Scientist: The starting design is a nanobody against a CATRA-associated small protein domain-containing protein from Pseudonocardiaceae.

Target: MLEREARNDALDVLDDLLGWELPSDRWPEVSARLTALAAAVRANDSAGVTAATVQLELISPLMGPGMGKEPTVPPTDAVREQQAEIVDSLRDKPDDDHPRTG

Starting nanobody: QVQLQESGGGLVQAGGSLRLSCTTSGLTSDIKALSWFRQAPGEEREFVGAILWIGGATDYADSVKGRFTISRDNAKNTFYLQMNSLKTEDTAVYYCAARARPVGGGGGSETYWGQGTQVTVSS

Folding the sequences together gives this model.
């Protein structure tokens, strides 16, 4: 199964992206990175999950513009659907560490 | 009152090296990433590289890959940009930027910018 840190880091960025505002032509790039994340989750590939999480963080609004002349929009419906499916998949996969004390 | 301050800029000959610092202050516990950008006169701001909280992962623009390295100290209040093999086209004002998100989620991330430090590479 997935390592706890990889799972939690992915869930964190997935929650964060629901609040992103990006130019409309950037959302297909986000969608491609979500596709990679989903594949890594299906494969129980903790290193792949972390790599895809990093790629999502790098496309976030931190890469934003100086002037901001383009209007920004929230996630498209397609991106919201991808996000929800990945969150559901991560919920169905316990982390590598059992939920025990300590 | 999150504040970022760059330092270490200056004049250097092509082929030389310079290390920039970005010192953070204020309540910065939610920093997710620290990025370096640069802007030459009359040009758009250009991404240079970033270091992420997740595993200390780094990424760099192709134009600086192999020459520039981002690092952080153990206290995580200071980040560095080590610039080697400098070229005249590296001349720019260099900015650090940090991304943090509001507590509670559901809002957008906020980006905080430093004031910039001038790097001039002469041939």
């Amino acid at each position: 199964m997935l390592e706890r840190e990889a799972r939690n880091d992915a869930l964190d960025v997935l929650d964060d992206l629901l609040g992103w505002e990006l130019p409309s032509d950037r959302w297909p790039e986000v969608s491609a990175r979500l596709t990679a994340l989903a594949a890594a989750v299906r494969a129980n590939d903790s290193a792949g999950v972390t790599a895809a999480t990093v790629q999502l963080e790098l496309i976030s609004p931190l890469m934003g513009p100086g002037m901001g002349k383009e209007p920004t929009v929230p996630p498209t419906d397609a991106v919201r659907e991808q996000q929800a499916e990945i969150v559901d998949s991560l919920r169905d996969k316990p982390d590598d560490d059992h939920p025990r004390t300590g | 009152q999150v504040q970022l301050q760059e330092s270490g800029g200056g004049l250097v000959q092509a082929g030389g090296s310079l290390r920039l610092s970005c010192t953070t202050s204020g309540l910065t516990s939610d920093i997710k990433a620290l990025s370096w950008f640069r802007q030459a006169p009359g040009e758009e701001r250009e991404f240079v590289g970033a270091i992420l909280w997740i595993g200390g992962a780094t990424d760099y623009a192709d134009s600086v890959k192999g020459r520039f390295t981002i690092s952080r100290d153990n206290a995580k209040n200071t980040f560095y940009l080590q610039m080697n093999s400098l070229k005249t086209e590296d001349t720019a004002v260099y900015y650090c930027a940090a991304r943090a998100r509001p507590v509670g989620g559901g809002g957008g991330s906020e980006t905080y910018w430093g004031q910039g430090t001038q790097v001039t590479v002469s041939s």

How does it sit, numbering each chain sequentially rather than by an antibody scheme?

Colleague: Nothing here has been made or measured; structures and outcomes alike are computed. In the binder's CDR3 loop, Arg99 forms salt bridges with target Asp16 and Glu57, Arg101 pairs with target Asp12, and Ser109 hydrogen-bonds to target Asp16. In CDR2, Leu52 rests against target Val54, Glu57 and Leu58, and Ile54 against target Asp9 and Val54. Binder Ser35 meets target Leu62, while framework Phe37 and Phe47 cover target Met63.

Scientist: Is binding gained or reduced with valine in place of the binder's Leu52 and proline in place of Gly107?

Colleague: Gained, by a large predicted margin, so this becomes the baseline. The pose shifts: Val52 trades target Val54 for Met63, and binder Phe47 reaches target Gly64 and Pro65. Pro107 only grazes the target. The shorter side chain may allow a closer fit, or proline may stiffen CDR3; their effects aren't separated.

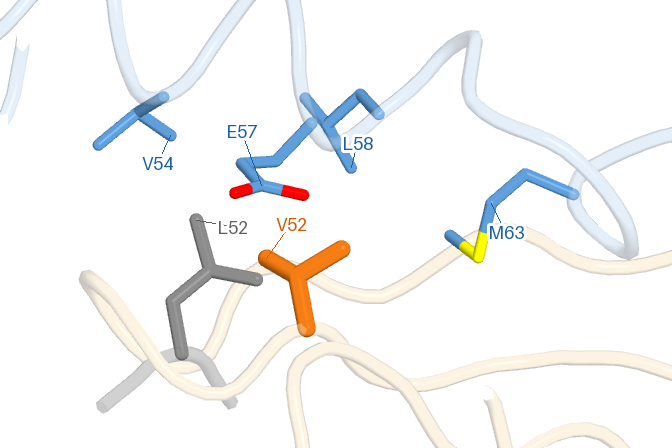
Valine (orange) in place of Leu52 (gray), with target Val54, Glu57, Leu58 and Met63 (blue). Dashes in these pictures mark polar contacts in a single prediction; the text follows the consensus of the predictions, so the two can differ.

Scientist: Is the mutant with tryptophan in place of Arg99 and isoleucine in place of Gly108 predicted to be the better binder?

Colleague: No, predicted far worse. It has no reliable pose, so its contacts are unknown. Tryptophan cannot replace arginine's salt bridges to target Asp16 and Glu57, a plausible cause, though isoleucine may contribute.

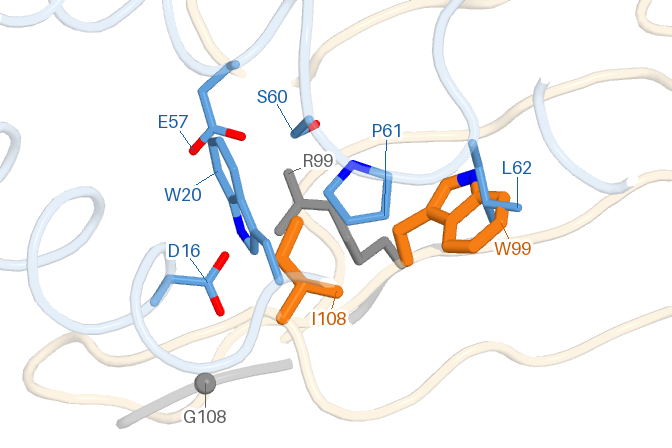
Trp99 and Ile108 overlaid on the earlier pose, with target Asp16, Trp20, Glu57 and Ser60.

Scientist: With valine in place of Thr111, does the binder still hold on as well?

Colleague: Yes, and even better, in the prediction; we keep it. Both residues touch target Leu62, but exchanging a hydroxyl for a methyl probably suits that greasy neighbor. Binder Lys32 also gains a salt bridge to target Glu57.

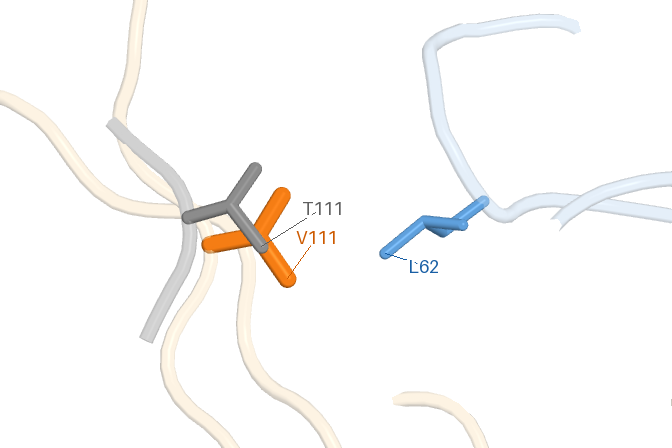
Valine in place of Thr111, beside target Leu62.

Scientist: Would valine in place of Ile54, serine in place of Gly108 and isoleucine in place of Ser109 make binding weaker or stronger?

Colleague: Weaker, the prediction says. Binder position 54 keeps its contacts and adds target Thr53, while the other two hardly engage. Binder Lys32 loses target Asp16 and Glu57, which may explain the decline.

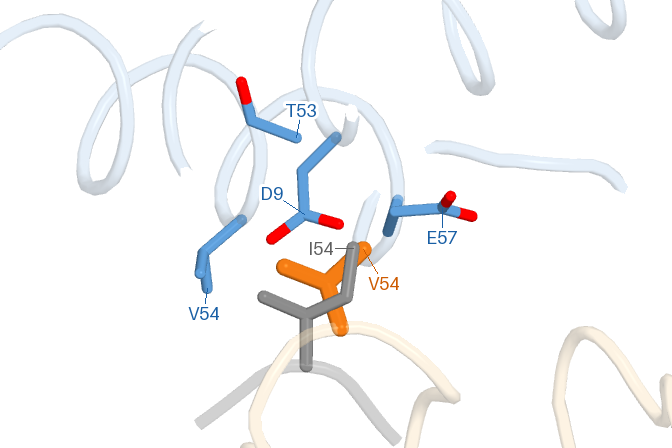
Valine in place of Ile54, with target Asp9, Thr53, Val54 and Glu57.

Scientist: Is binding gained or reduced with glycine in place of Ala33 and lysine in place of Trp53?

Colleague: Gained, as computed, and both carry forward. Gly33 has less contact with target Met63, and neither residue at binder position 53 steadily touches the target, so contacts don't explain it. Added positive charge might suit this acidic target.

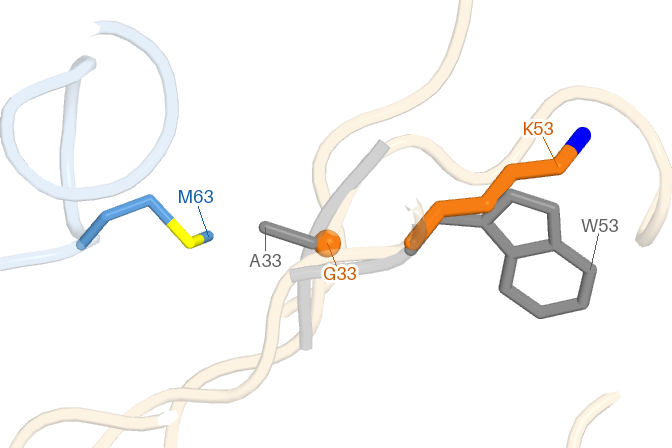
Glycine in place of Ala33 and lysine in place of Trp53, with target Met63.

Scientist: Is the mutant with valine in place of Leu34 predicted to bind better?

Colleague: No, predicted comparable, so the baseline stands. Either side chain only brushes target Met63.

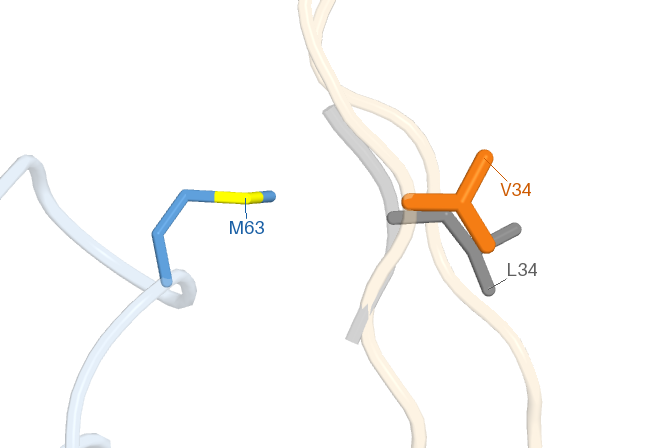
Valine in place of Leu34, with target Met63.

Scientist: With threonine in place of Ser35, serine in place of Pro107 and glycine in place of Ser109, does it hold on as well?

Colleague: No, it is predicted to hold less well. Thr35 preserves a hydrogen bond to target Leu62's backbone, and Ser107 adds one to target Asp15's. But Gly109 gives up the hydrogen bonds to target Asp16. That loss, or a floppier loop, may outweigh the gains.

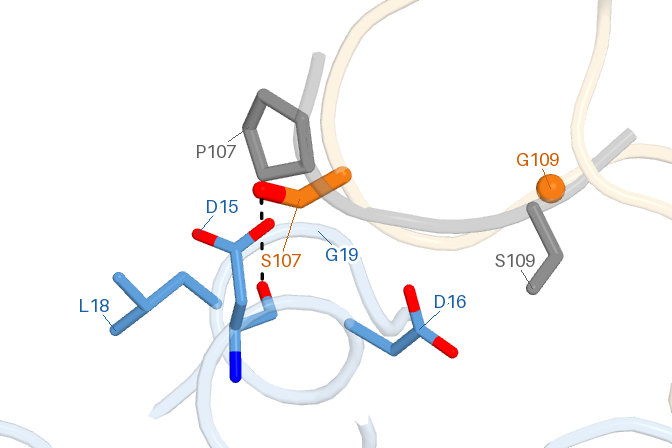
Serine in place of Pro107 and glycine in place of Ser109, with target Asp15, Asp16 and Leu18.

Scientist: Would lysine in place of Arg101 and phenylalanine in place of Ser109 bind weaker than the baseline, or stronger?

Colleague: Weaker is the expectation. Lys101 still pairs with target Asp12. Phe109 lies against target Trp20 and Pro61, but that packing seems a poor exchange for serine's hydrogen bonds to target Asp16.

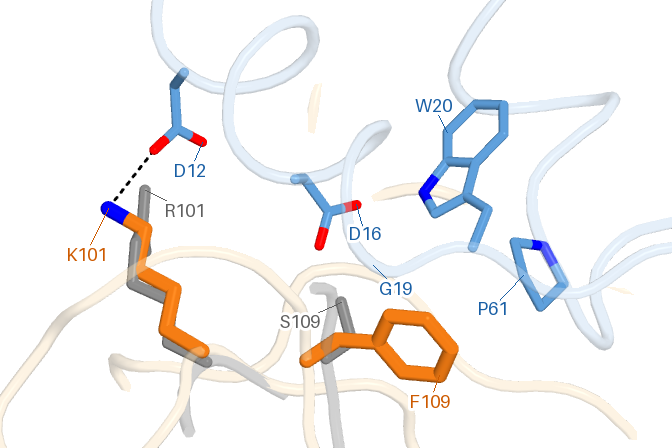
The new Lys101 and Phe109, with target Asp12, Asp16, Trp20 and Pro61.

Scientist: Is binding gained or reduced with valine in place of Thr58, glutamine in place of Asp59 and histidine in place of Arg99?

Colleague: Greatly reduced, in the prediction. Gln59 settles against target Leu58, which Val58 leaves. Histidine, shorter and mostly neutral, touches target Leu62 but loses the salt bridge to target Asp16, and binder Lys32 loses its bridge to target Glu57. The missing charge pairs are the likeliest cause.

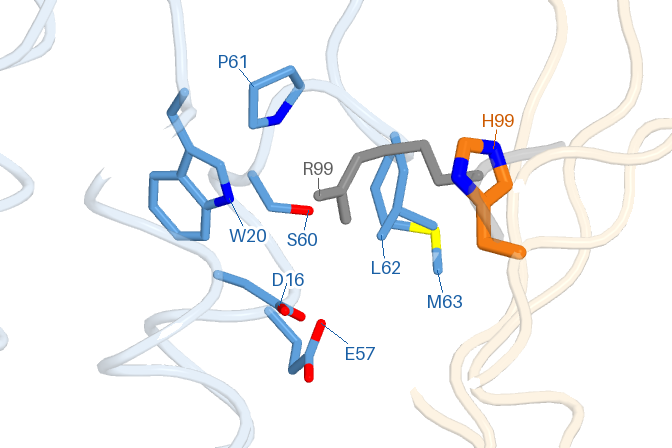
Histidine in place of Arg99, with target Asp16, Glu57, Pro61 and Leu62.

Scientist: Is the mutant with valine in place of Gly106 predicted to be better?

Colleague: No, predicted about equal, and it isn't kept. Neither residue makes lasting target contact, and binder Ala57 leaves target Leu58 at no evident cost.

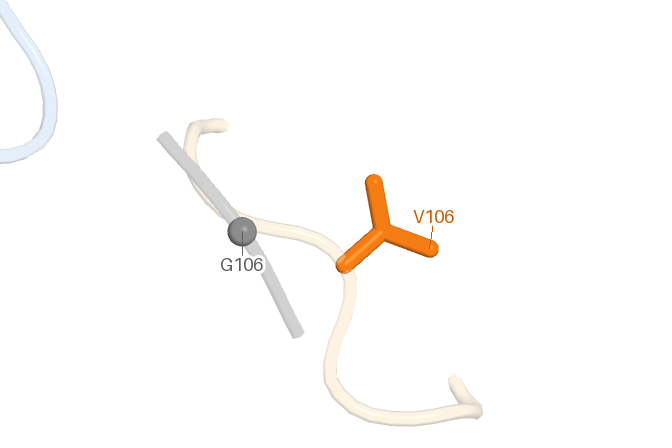
Valine in place of Gly106, with no target residue close enough to draw.

Scientist: Does it hold on as well with proline in place of Val103?

Colleague: Yes, just as well, as modelled. This position stays off the target either way. Binder Arg99 picks up contact with target Ser60, but the baseline stays.

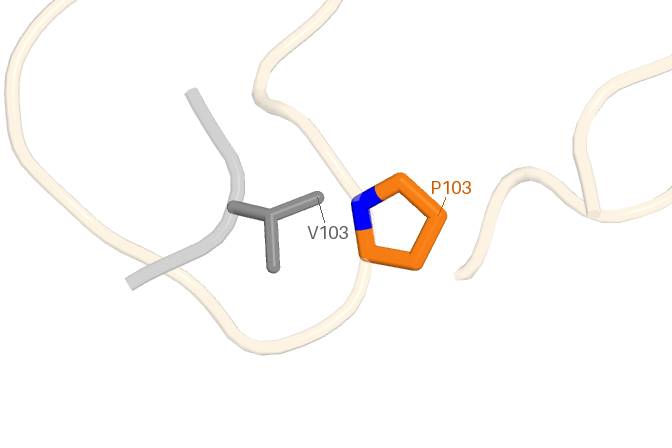
Proline in place of Val103, with the old binder overlaid on the new pose and no target residue nearby.

Scientist: Would arginine in place of Lys32 and tyrosine in place of Val52 weaken or strengthen binding?

Colleague: Weaken it sharply, by prediction. Arg32 forms salt bridges with target Asp15 and Asp16 instead of Asp12 and Glu57. Tyr52 keeps target Leu58 but also leaves Glu57, and binder Phe37 loses target Leu62. Either larger side chain could be disturbing the fit.

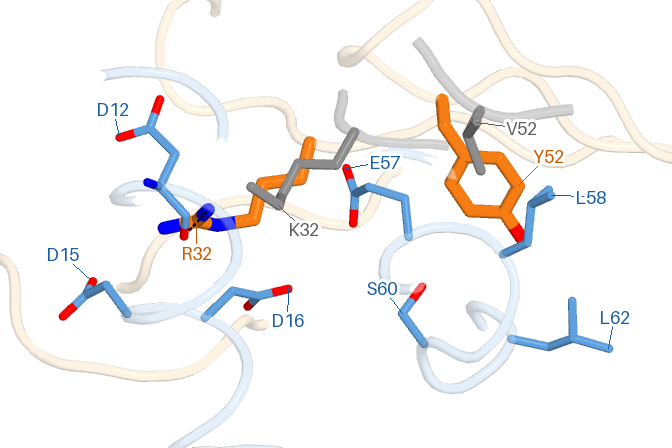
The new Arg32 and Tyr52, with target Asp12, Asp15, Asp16, Glu57 and Leu58.

Scientist: Is binding gained or reduced with glutamine in place of Gly33 and threonine in place of both Pro107 and Val111?

Colleague: Predicted binding is reduced. Gln33 adds hydrogen bonds to target Ser60 and the backbone of target Pro61 and Leu62, while Thr107 only skims the surface. Thr111 undoes the earlier favorable change beside target Leu62, which may account for part of the loss.

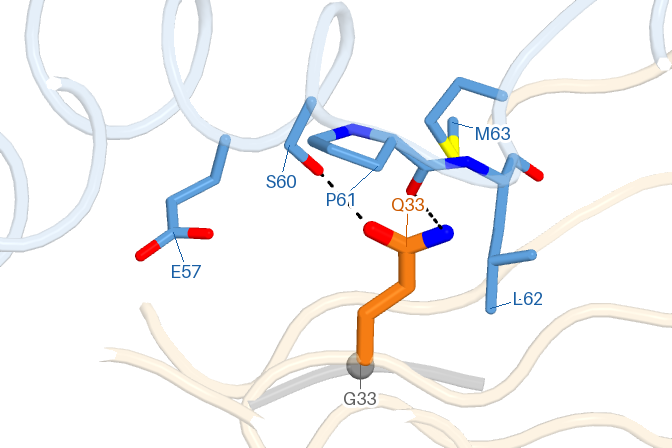
Glutamine in place of Gly33, with target Ser60, Pro61, Leu62 and Met63.

Scientist: Is the mutant with valine in place of Leu34, leucine in place of Ile54 and asparagine in place of Gly56 predicted to be better?

Colleague: Yes, predicted better, and it becomes the baseline. Leu54 adds target Thr53, binder Asp59 reaches target Pro65, and Asn56 has no steady partner. Val34 was neutral alone. Leucine's shape may help, but valine there also reached target Thr53 in a losing mutant, so that contact isn't sufficient.

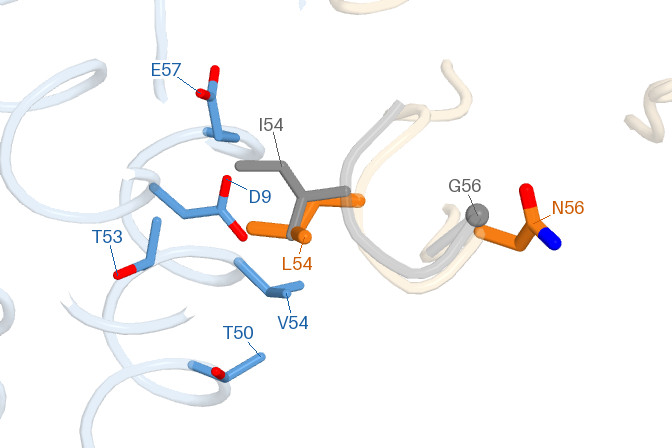
Leucine in place of Ile54 and asparagine in place of Gly56, with target Asp9, Thr53 and Val54.

Scientist: With phenylalanine in place of Leu54 and leucine in place of Val111, does it hold on as well?

Colleague: No, its predicted hold is far poorer. Phe54 reaches target Val13 and Glu57 but leaves target Val54, while Leu111 stays on target Leu62. Binder Lys32 loses its bridge to target Glu57, perhaps because the ring intrudes.

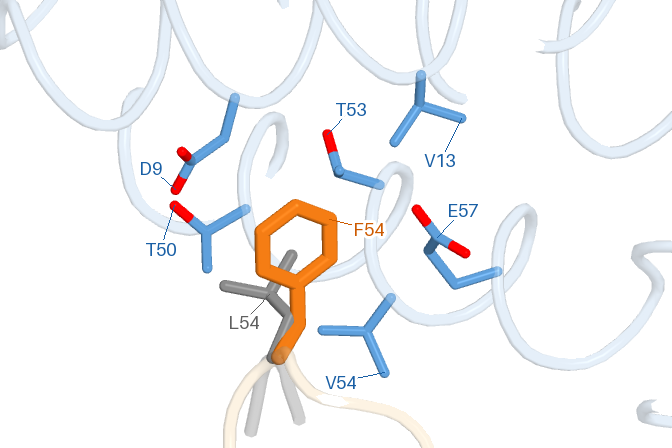
Phenylalanine in place of Leu54, with target Asp9, Val13, Val54 and Glu57.

Scientist: Would aspartate in place of Ser35 and asparagine in place of Thr58 bind weaker or stronger?

Colleague: Much weaker, as computed. Asp35 loses the hydrogen bond to target Leu62's backbone, the pose shifts, and binder Phe47 leaves target Met63 and Gly64. Asn58 remains peripheral. A carboxylate is probably costly to bury against this nonpolar loop.

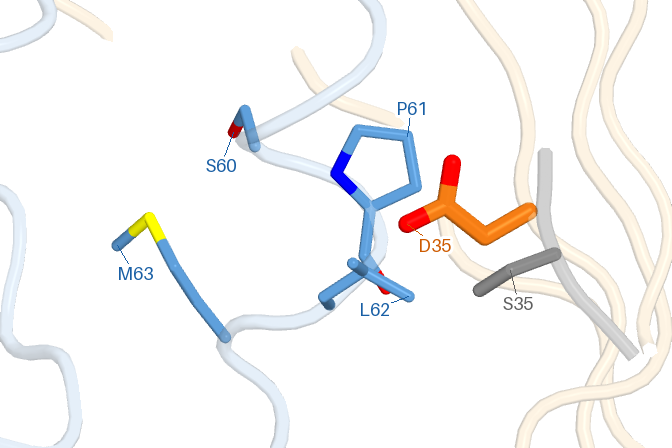
Aspartate in place of Ser35, with target Ser60, Pro61, Leu62 and Met63.

Scientist: Is binding gained or reduced with glycine in place of Leu54 and threonine in place of Ser109?

Colleague: Reduced, by a wide predicted margin. Glycine has no side chain to cover target Asp9, Thr53 and Val54. Thr109 bonds to target Asp16 through its side chain but no longer its backbone. The pose moves, and binder Ser35 and Phe37 lose their hold on target Leu62, suggesting a lost anchor.

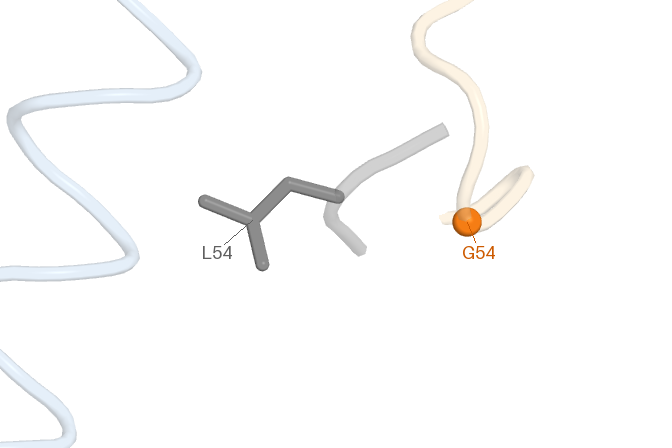
Glycine in place of Leu54, with the old binder overlaid on the new pose and no target residue nearby.

Scientist: Which design comes out best overall?

Colleague: The one carrying Gly33, Val34, Val52, Lys53, Leu54, Asn56, Pro107 and Val111. It is predicted to bind far better than the start, with a confidently modelled interface.

Final nanobody: QVQLQESGGGLVQAGGSLRLSCTTSGLTSDIKGVSWFRQAPGEEREFVGAIVKLGNATDYADSVKGRFTISRDNAKNTFYLQMNSLKTEDTAVYYCAARARPVGGGPGSEVYWGQGTQVTVSS

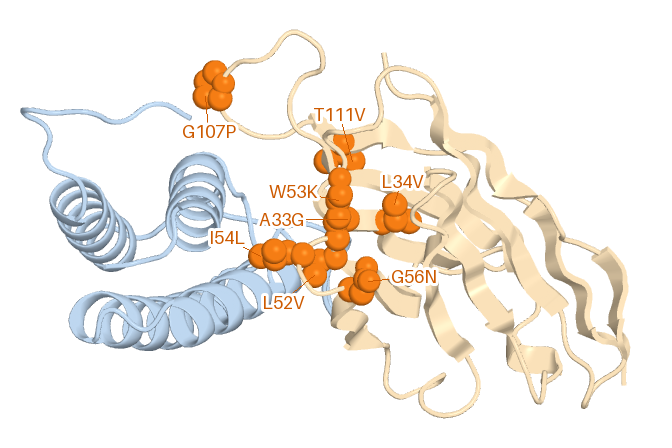
The final complex, with the target pale blue, the binder pale orange and changed side chains as orange spheres.

Scientist: What does this target want from a binder?

Colleague: The predictions favor positive charge and hydrogen-bond donors facing target Asp12, Asp16 and Glu57, supplied by binder Lys32, Arg99, Arg101 and Ser109. Around the target's Leu62 and Met63 loop, they favor aromatic Phe37, Phe47 and Trp113, nonpolar Val111 and small, neutral Ser35. Against the target's helical surface, they favor moderate aliphatic side chains, Val52 and Leu54.

They argue against replacing binder Arg99 or Ser109, putting an acid at 35, bulky rings at 52 or 54, or glycine at 54. Those warnings are inferences from combined changes; only Val111 shows its predicted benefit in isolation.